An arginine on a loop of the target sits among aromatic rings and an aspartate from the antibody Fv designed against it. The target is a resolvase/invertase-type recombinase catalytic domain-containing protein from Anaerolineae.

Target: MDTKPLTSHEPARYRLLLQGRLSADWNDWLTDFVVAYEGEGQLVVTTITGTVRDQAGLFGLLSYVRDLGVPLIAVEWIN

Starting Fv: VH: QVQLQQSGPELVRPGVSVKISCKGSGYTFTSYYTHWVKQSHAESLEWIGVIFNRKGKTNYNQKFKDKATMTVDISSSTAYLELARLTSEDSAIYYCAREPPGEVFMDYWGQGTLVTVSS VL: DIVMTQTPKFLLVSAGDKVTITCKASQSISDWLTWYQQKPGQSPKLLIYYASDRYTGVPDRFTGSGYGTDFTFTISTVQAEDLAVYFCQQSKSLPRTFGGGTKVEIK

Backbone model:
Amino acid sequence: MDTKPLTSHEPARYRLLLQGRLSADWNDWLTDFVVAYEGEGQLVVTTITGTVRDQAGLFGLLSYVRDLGVPLIAVEWIN
Amino acid sequence: QVQLQQSGPELVRPGVSVKISCKGSGYTFTSYYTHWVKQSHAESLEWIGVIFNRKGKTNYNQKFKDKATMTVDISSSTAYLELARLTSEDSAIYYCAREPPGEVFMDYWGQGTLVTVSS
Amino acid sequence: DIVMTQTPKFLLVSAGDKVTITCKASQSISDWLTWYQQKPGQSPKLLIYYASDRYTGVPDRFTGSGYGTDFTFTISTVQAEDLAVYFCQQSKSLPRTFGGGTKVEIK
Repeated sequence: MDTKPLTSHEPARYRLLLQGRLSADWNDWLTDFVVAYEGEGQLVVTTITGTVRDQAGLFGLLSYVRDLGVPLIAVEWIN
Repeated sequence: QVQLQQSGPELVRPGVSVKISCKGSGYTFTSYYTHWVKQSHAESLEWIGVIFNRKGKTNYNQKFKDKATMTVDISSSTAYLELARLTSEDSAIYYCAREPPGEVFMDYWGQGTLVTVSS
Repeated sequence: DIVMTQTPKFLLVSAGDKVTITCKASQSISDWLTWYQQKPGQSPKLLIYYASDRYTGVPDRFTGSGYGTDFTFTISTVQAEDLAVYFCQQSKSLPRTFGGGTKVEIK
């Protein structure tokens, strides 16, 4: 296995999957992340991908997404 | 019966401010975004900005950043647009409209508020 | 800003005619395009979103199509009640921008 174990205090790369379209109106708050869209019409989902500083940073990002009201589908740690 | 009810017409002098209200009913107000749109004439619609009703987070069209202030009062299910230091260029009909989070369209609109700035 | 060029600006048609309105974006907006109808003295009303999806309660005679930069809105059999100004709007990039509108009149 070429990946290191996830730790609570080291940077880690995550991808969030959101239902629907996160409007560009809110991208100012995600400057350190890549916001992308997959699918067409009603099936579009939004991905937010990037590196958080530590686990507290992950939960900060999750709190931000919660405060935008867009449904969260998944959170995935990426090697 | 989703309804956005706006405050009545405003006739004001240059240099004053005006605050327009938009009361939402028939839906869970705090679960939606509210947009504001300016109509200067029949063929001129301009997006002013958006506010998330639950948290009061905003994003403004750069053109209106120094003119407009958007706020909400969740206890009364009311969104507000304040326009500062009015000039004749601010004379227009101003609309509020709601948008579901995760969508990018405005599904219900208020009736509009006419603002007239006279000399 | 993404410029939305809407044509024609004005249509005078007879009841029963087909109306075609086009909207061209200055850069790709994928399918992030909405069509609104504004009847005289009224606020805009949502007709079509995501280029081609008809909003609930909108009659079948209203259709939309397109992807990227070129979009078309059609009224298959225009009725007297369809007298209005029609606007396209893009929501892909900030600021959100509207087309210049198309006034449809019935002779």

Every structure and binding verdict here is computed rather than measured. Numbering is sequential along each chain. Binder residues carry VH or VL, and all others are the target's.

VH Y33 rests against target W26 and L68 and hydrogen-bonds to the L68 backbone, while VH N59 bonds to the backbone of D25. Is the variant with VH Y33D and VH N59D predicted to bind more tightly or more loosely than the start?

Prediction: Far more loosely, with no reliable pose. Burying carboxylates beside hydrophobic residues and acidic D25 is probably costly, though the two effects cannot be separated.

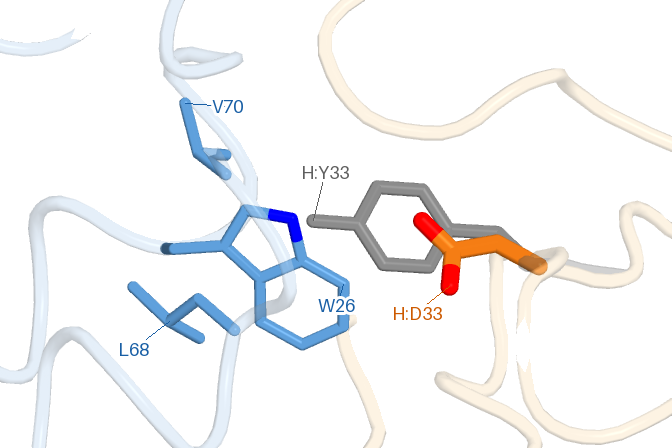
VH Y33D overlaid on the earlier pose near target W26, L68 and V70, with the old side chain gray, the new one orange and target residues blue. Only one of the repeated predictions is pictured each time, with dashes for its possible hydrogen bonds; the description keeps to bonds found in a majority of the models.

VL W32, in CDR-L1, lies against target R21 and Y37. Does VL W32R compromise modelled binding?

Prediction: Yes, severely, and the complex has no dependable arrangement. The edit likely removes a broad aromatic support for R21 and adds charge repulsion.

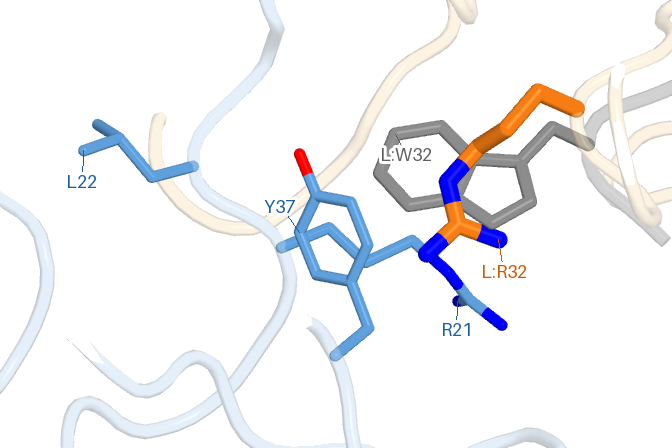
VL W32R with target R21, L22 and Y37.

VH K57 touches target W26, and framework residue VL Y49 hydrogen-bonds to Q42. Do VH K57L and VL Y49N leave predicted binding unchanged?

Prediction: Yes, essentially, so the start remains the running best. Leucine still meets W26 and asparagine still bonds to Q42, apparently doing the same jobs.

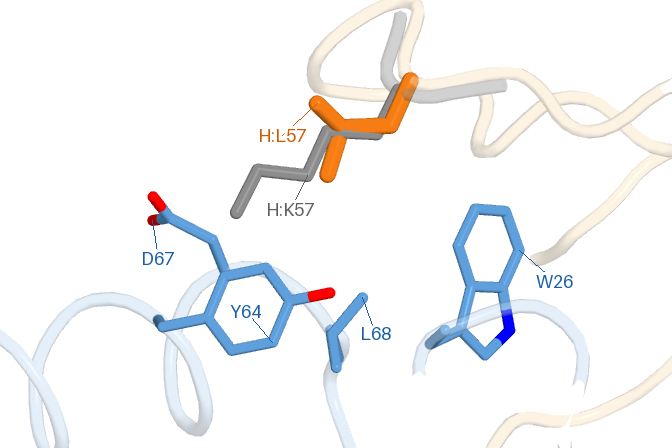
VH K57L with target W26, Y64, D67 and L68.

VL Y49 bonds to target Q42, while VL D53 only grazes G41 and Q42. Do VL Y49E and VL D53A tighten or loosen modelled binding?

Prediction: Neither; it is about the same. Glutamate keeps the hydrogen bond and alanine just brushes Q42, which seems to accept various polar partners.

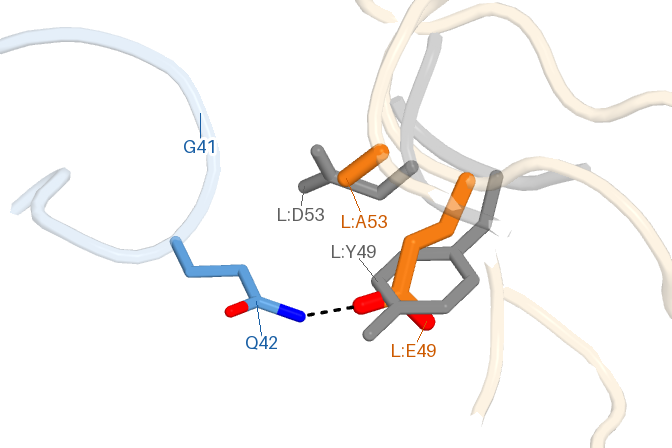
VL Y49E and VL D53A with target G41 and Q42.

VH K55, in CDR-H2, forms a salt bridge with target D67, and VL D53 skims G41 and Q42. Do VH K55N and VL D53S compromise predicted binding?

Prediction: No, they improve it, and this variant becomes the running best. Asparagine hydrogen-bonds to the D67 backbone, while serine hardly reaches Q42. Neutral groups may cost less to draw out of water, but neither edit is tested alone.

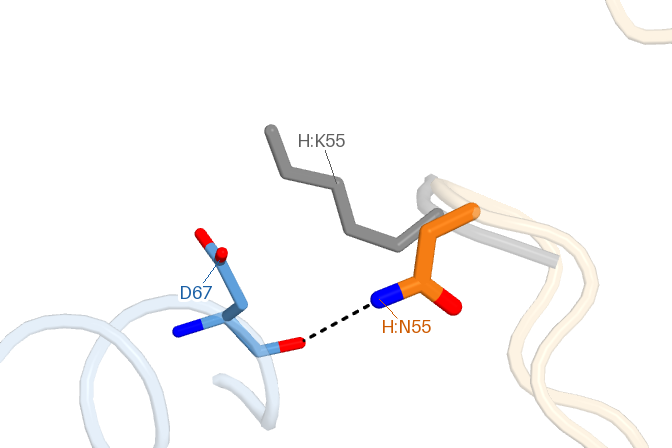
VH K55N with target D67.

VH N59 bonds to the backbone of target D25, and VH G102, in CDR-H3, pairs backbone to backbone with R21. Do VH N59L and VH G102Y leave computed binding unchanged?

Prediction: No, it falls sharply. Tyrosine keeps the R21 bond and reaches P71. Leucine meets D25 and W26 without a hydrogen bond, and VH W47 and VH V50 lose contact with D25. A disrupted D25 pocket is a plausible cause, though tyrosine's bulk may contribute.

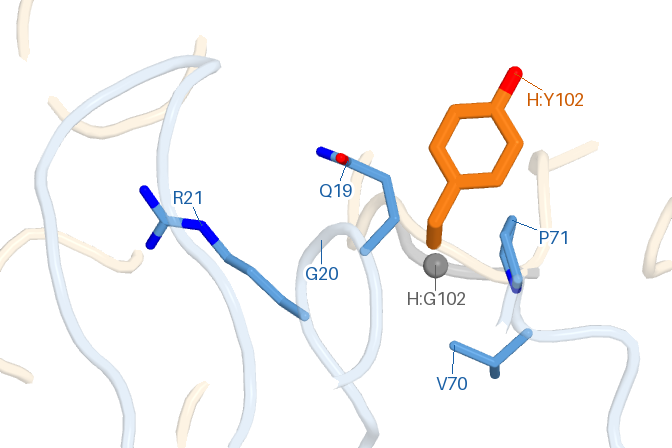
VH G102Y with target Q19, R21 and P71.

In the running best, VH K57 lies along target W26, Y64 and L68. Is the VH K57R variant expected to bind more tightly or more loosely?

Prediction: Neither; it binds about as well and is set aside. Arginine retains the charge and the W26 and Y64 contacts, seemingly adding little.

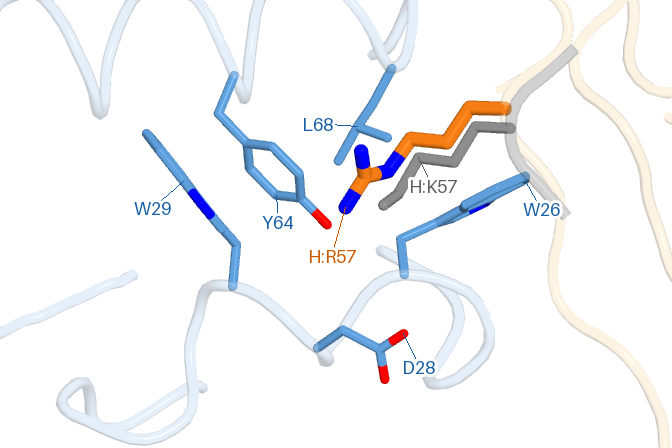
VH K57R with target W26, W29, Y64 and L68.

VH Y33 hydrogen-bonds to target W26 and the L68 backbone. VL D31 makes a salt bridge with R21 and bonds to the G41 backbone. Do VH Y33K and VL D31G compromise modelled binding?

Prediction: Yes, greatly, and no trustworthy pose emerges. Losing either the ring beside W26 or the countercharge for R21 could be responsible.

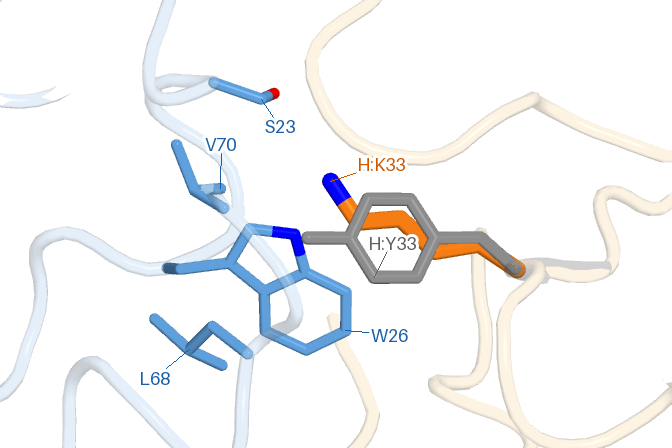
VH Y33K overlaid on the earlier pose near target S23, W26, L68 and V70.

VH Y33 engages target W26 and L68, and VH F52 covers D67, L68 and G69. Do VH Y33N and VH F52K leave predicted binding unchanged?

Prediction: No, it drops steeply. Asparagine scarcely reaches W26, lysine lies against W26 and L68, and VH N55 loses its D67 bond. The repeated losses on replacing VH Y33 suggest that its ring matters, although a second edit always accompanies the change.

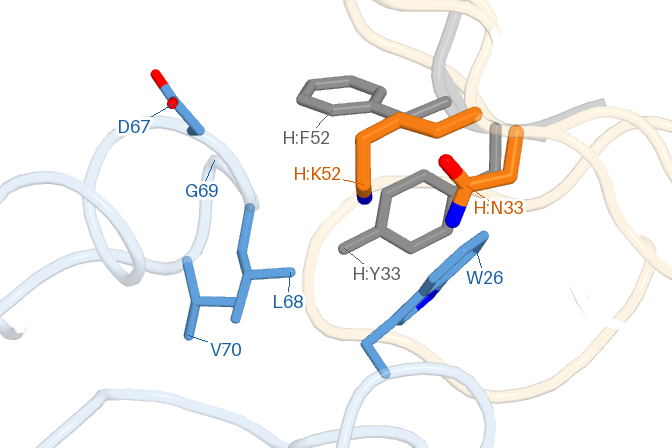
VH F52K and VH Y33N with target W26, D67, L68 and G69.

VH F52 presses on target D67, L68 and G69. Does VH F52N alone make modelled binding tighter or looser?

Prediction: Tighter, and the edit joins the running best. Asparagine touches W26 and hydrogen-bonds to the D67 backbone, a bond VH N55 gives up. VH R54 gains contact with D67, while VH W47 slips from D25 and VH K57 from W26. The backbone at this helix end seems to suit a small amide better than a phenyl ring.

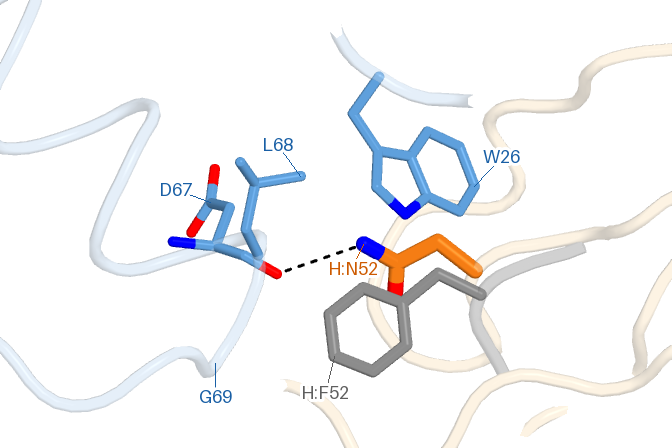
VH F52N with target W26, D67, L68 and G69.

VH T58 is at the fringe of target W26, and VL L94, in CDR-L3, sits against A24 and D25. Do VH T58R and VL L94M compromise computed binding?

Prediction: No, the variant roughly matches the running best without replacing it. Both new side chains make only glancing contact. VH W47 regains packing against D25 as VH N59 loses it, perhaps an even trade.

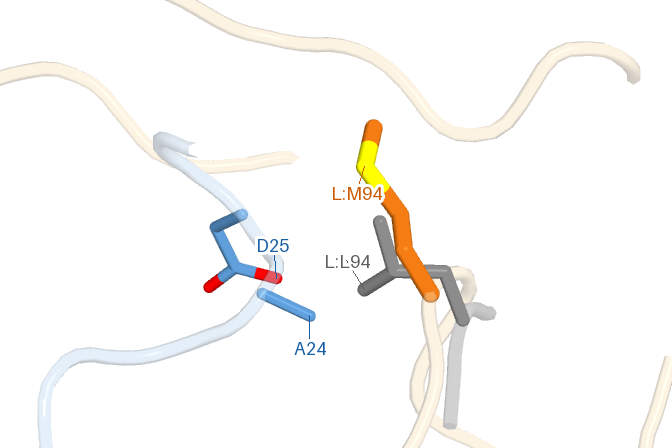
VL L94M with target A24 and D25.

VH K57 now only brushes target W26 and W29, while VL L94 contacts A24 and D25. Do VH K57R and VL L94S leave predicted binding unchanged?

Prediction: No, it goes up, and both edits are carried forward. Arginine lies against W29 and Y64, serine hydrogen-bonds to D25, and VH W47 returns to D25. A hydroxyl suits a carboxylate and a guanidinium suits aromatic rings, so either edit may help. The earlier neutral result for VH K57R, obtained before VH F52N, does not settle which.

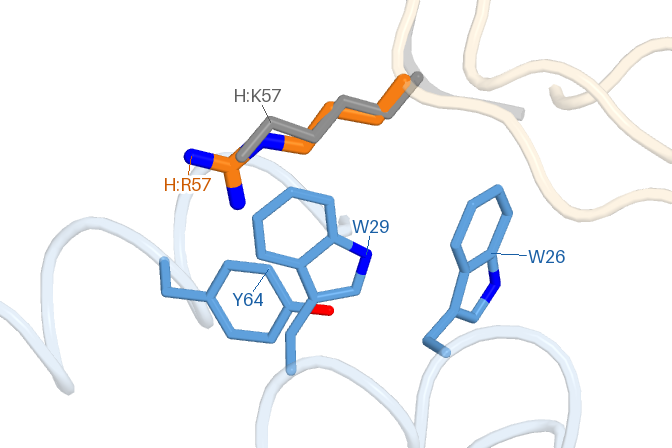
VH K57R with target W26, W29 and Y64.

VL W32 supports target R21 and Y37, and VL S94 bonds to D25. Is the variant with VL W32A and VL S94H expected to bind more tightly or more loosely?

Prediction: Much more loosely. Alanine makes no lasting contact, and histidine merely grazes A24 and D25. Losing the tryptophan's surface would fit the VL W32R result, though the missing serine bond may also count.

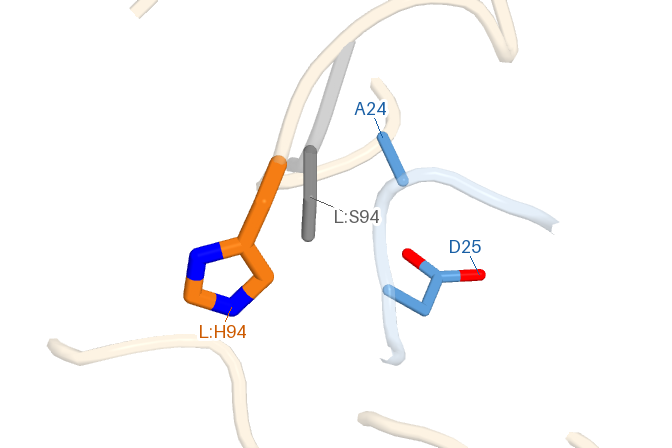
VL S94H with target A24 and D25.

VH N59 and VH G102 bond to the backbones of target D25 and R21, respectively. Do VH N59H and VH G102K compromise modelled binding?

Prediction: No, it stays about level, and the running best stands. Both bonds survive, and lysine adds contacts with Q19 and P71. Glycine is evidently replaceable, so the loss with VH N59L and VH G102Y may reflect the missing D25 bond or tyrosine's particular shape.

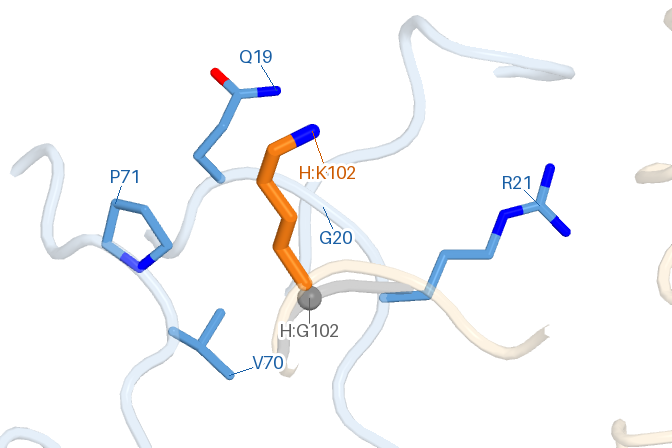
VH G102K with target Q19, R21 and P71.

VH T58 hardly reaches target W26, and VL S93 just skims A24. Do VH T58S and VL S93R leave computed binding unchanged?

Prediction: Yes, near enough, and neither is kept. Both contacts remain marginal, which probably explains the tolerance.

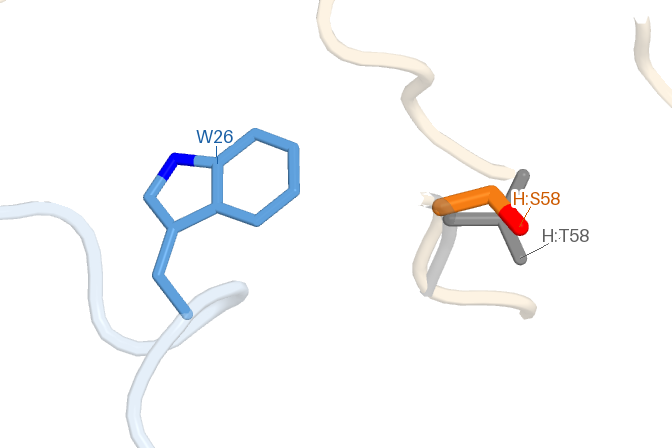
VH T58S with target W26.

VL Y50, in CDR-L2, leans on target R21 and G41, while VH T58 grazes W26. Do VH T58K and VL Y50L tighten or loosen predicted binding?

Prediction: They loosen it. Lysine stays peripheral, and leucine touches R21, G41 and Q42. However, VH V104 leaves S23 and VL D31 loses its G41 bond, suggesting a poorer fit around R21.

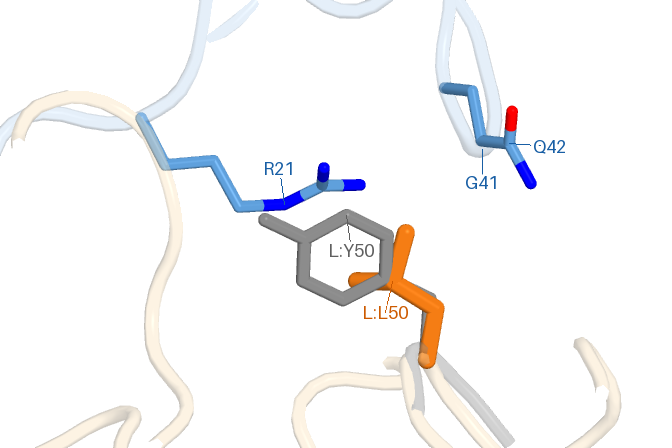
VL Y50L with target R21, G41 and Q42.

VL Y50 contacts target R21 and G41, and VL S93 brushes A24. Do VL Y50N and VL S93G compromise modelled binding?

Prediction: No, the variant about matches the running best, which stays. Asparagine touches and hydrogen-bonds to R21, perhaps compensating for the ring. Glycine has no stable contact, and VL S94 settles against A24.

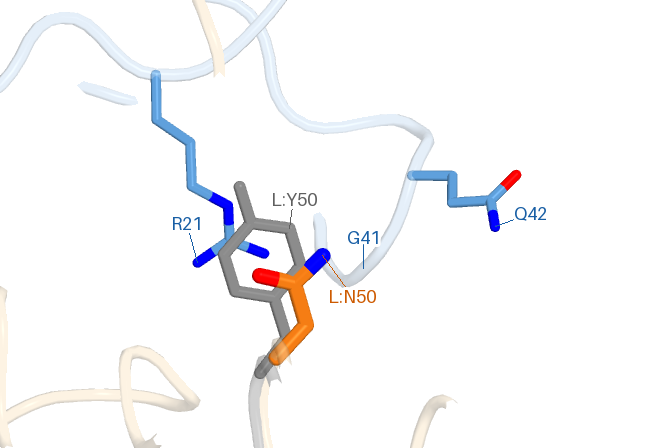
VL Y50N with target R21, G41 and Q42.

VL Y50 still flanks target R21 and G41. Does VL Y50L alone leave predicted binding unchanged?

Prediction: No, it goes down, so this edit could account for the loss seen alongside VH T58K. Leucine keeps both contacts, but VH V104 again leaves S23. Unlike tyrosine or asparagine, leucine offers R21 neither an aromatic face nor a polar group, which may be the reason.

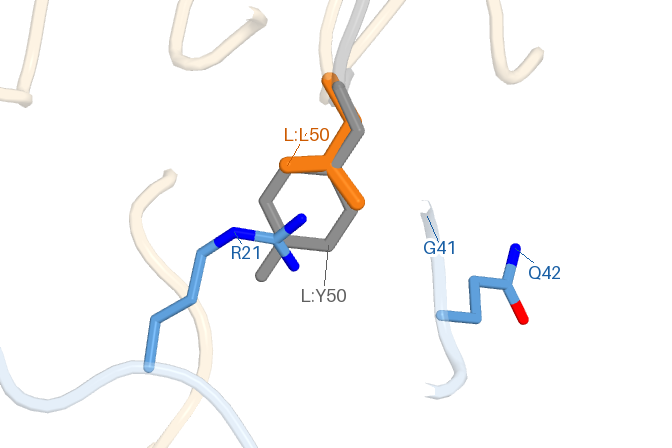
VL Y50L with target R21, G41 and Q42.

The overall best design carries VH F52N, VH K55N, VH K57R, VL D53S and VL L94S, and is predicted to bind far better than the start.

Final Fv: VH: QVQLQQSGPELVRPGVSVKISCKGSGYTFTSYYTHWVKQSHAESLEWIGVINNRNGRTNYNQKFKDKATMTVDISSSTAYLELARLTSEDSAIYYCAREPPGEVFMDYWGQGTLVTVSS VL: DIVMTQTPKFLLVSAGDKVTITCKASQSISDWLTWYQQKPGQSPKLLIYYASSRYTGVPDRFTGSGYGTDFTFTISTVQAEDLAVYFCQQSKSSPRTFGGGTKVEIK

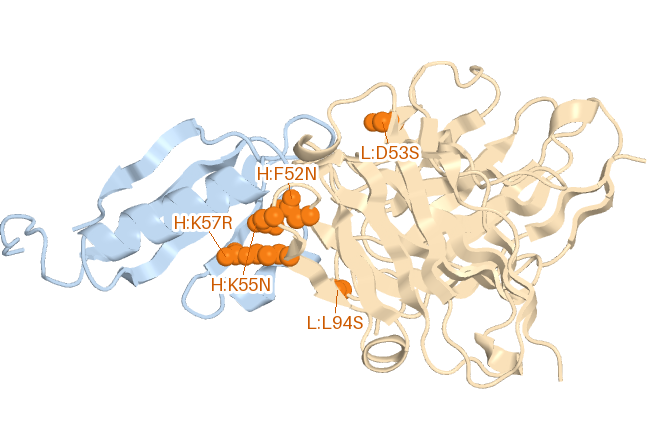
The whole final complex, with the target pale blue, the binder pale orange and side chains that differ from the start as orange spheres.

The predictions favor a binder that surrounds target R21 with tryptophan at VL 32, aspartate at VL 31, tyrosine or a hydrogen-bonding amide at VL 50, and a backbone bond from VH 102. At D25 they favor hydrogen-bond donors: serine at VL 94 and asparagine or histidine at VH 59, beside the untested salt bridge from VL R96. Around W26 and the helix ending at L68, they favor tyrosine at VH 33 and asparagine at VH 52. Asparagine at VH 55 and arginine at VH 57 accompany gains but, like the VL serines, only in paired edits.

VH 58 and VL 93 appear permissive, as does VL 49 among side chains that can bond to Q42. The predictions argue against removing the rings at VH 33 or VL 32, against leucine at VL 50 and, less certainly, against an acidic or purely hydrophobic side chain at VH 59.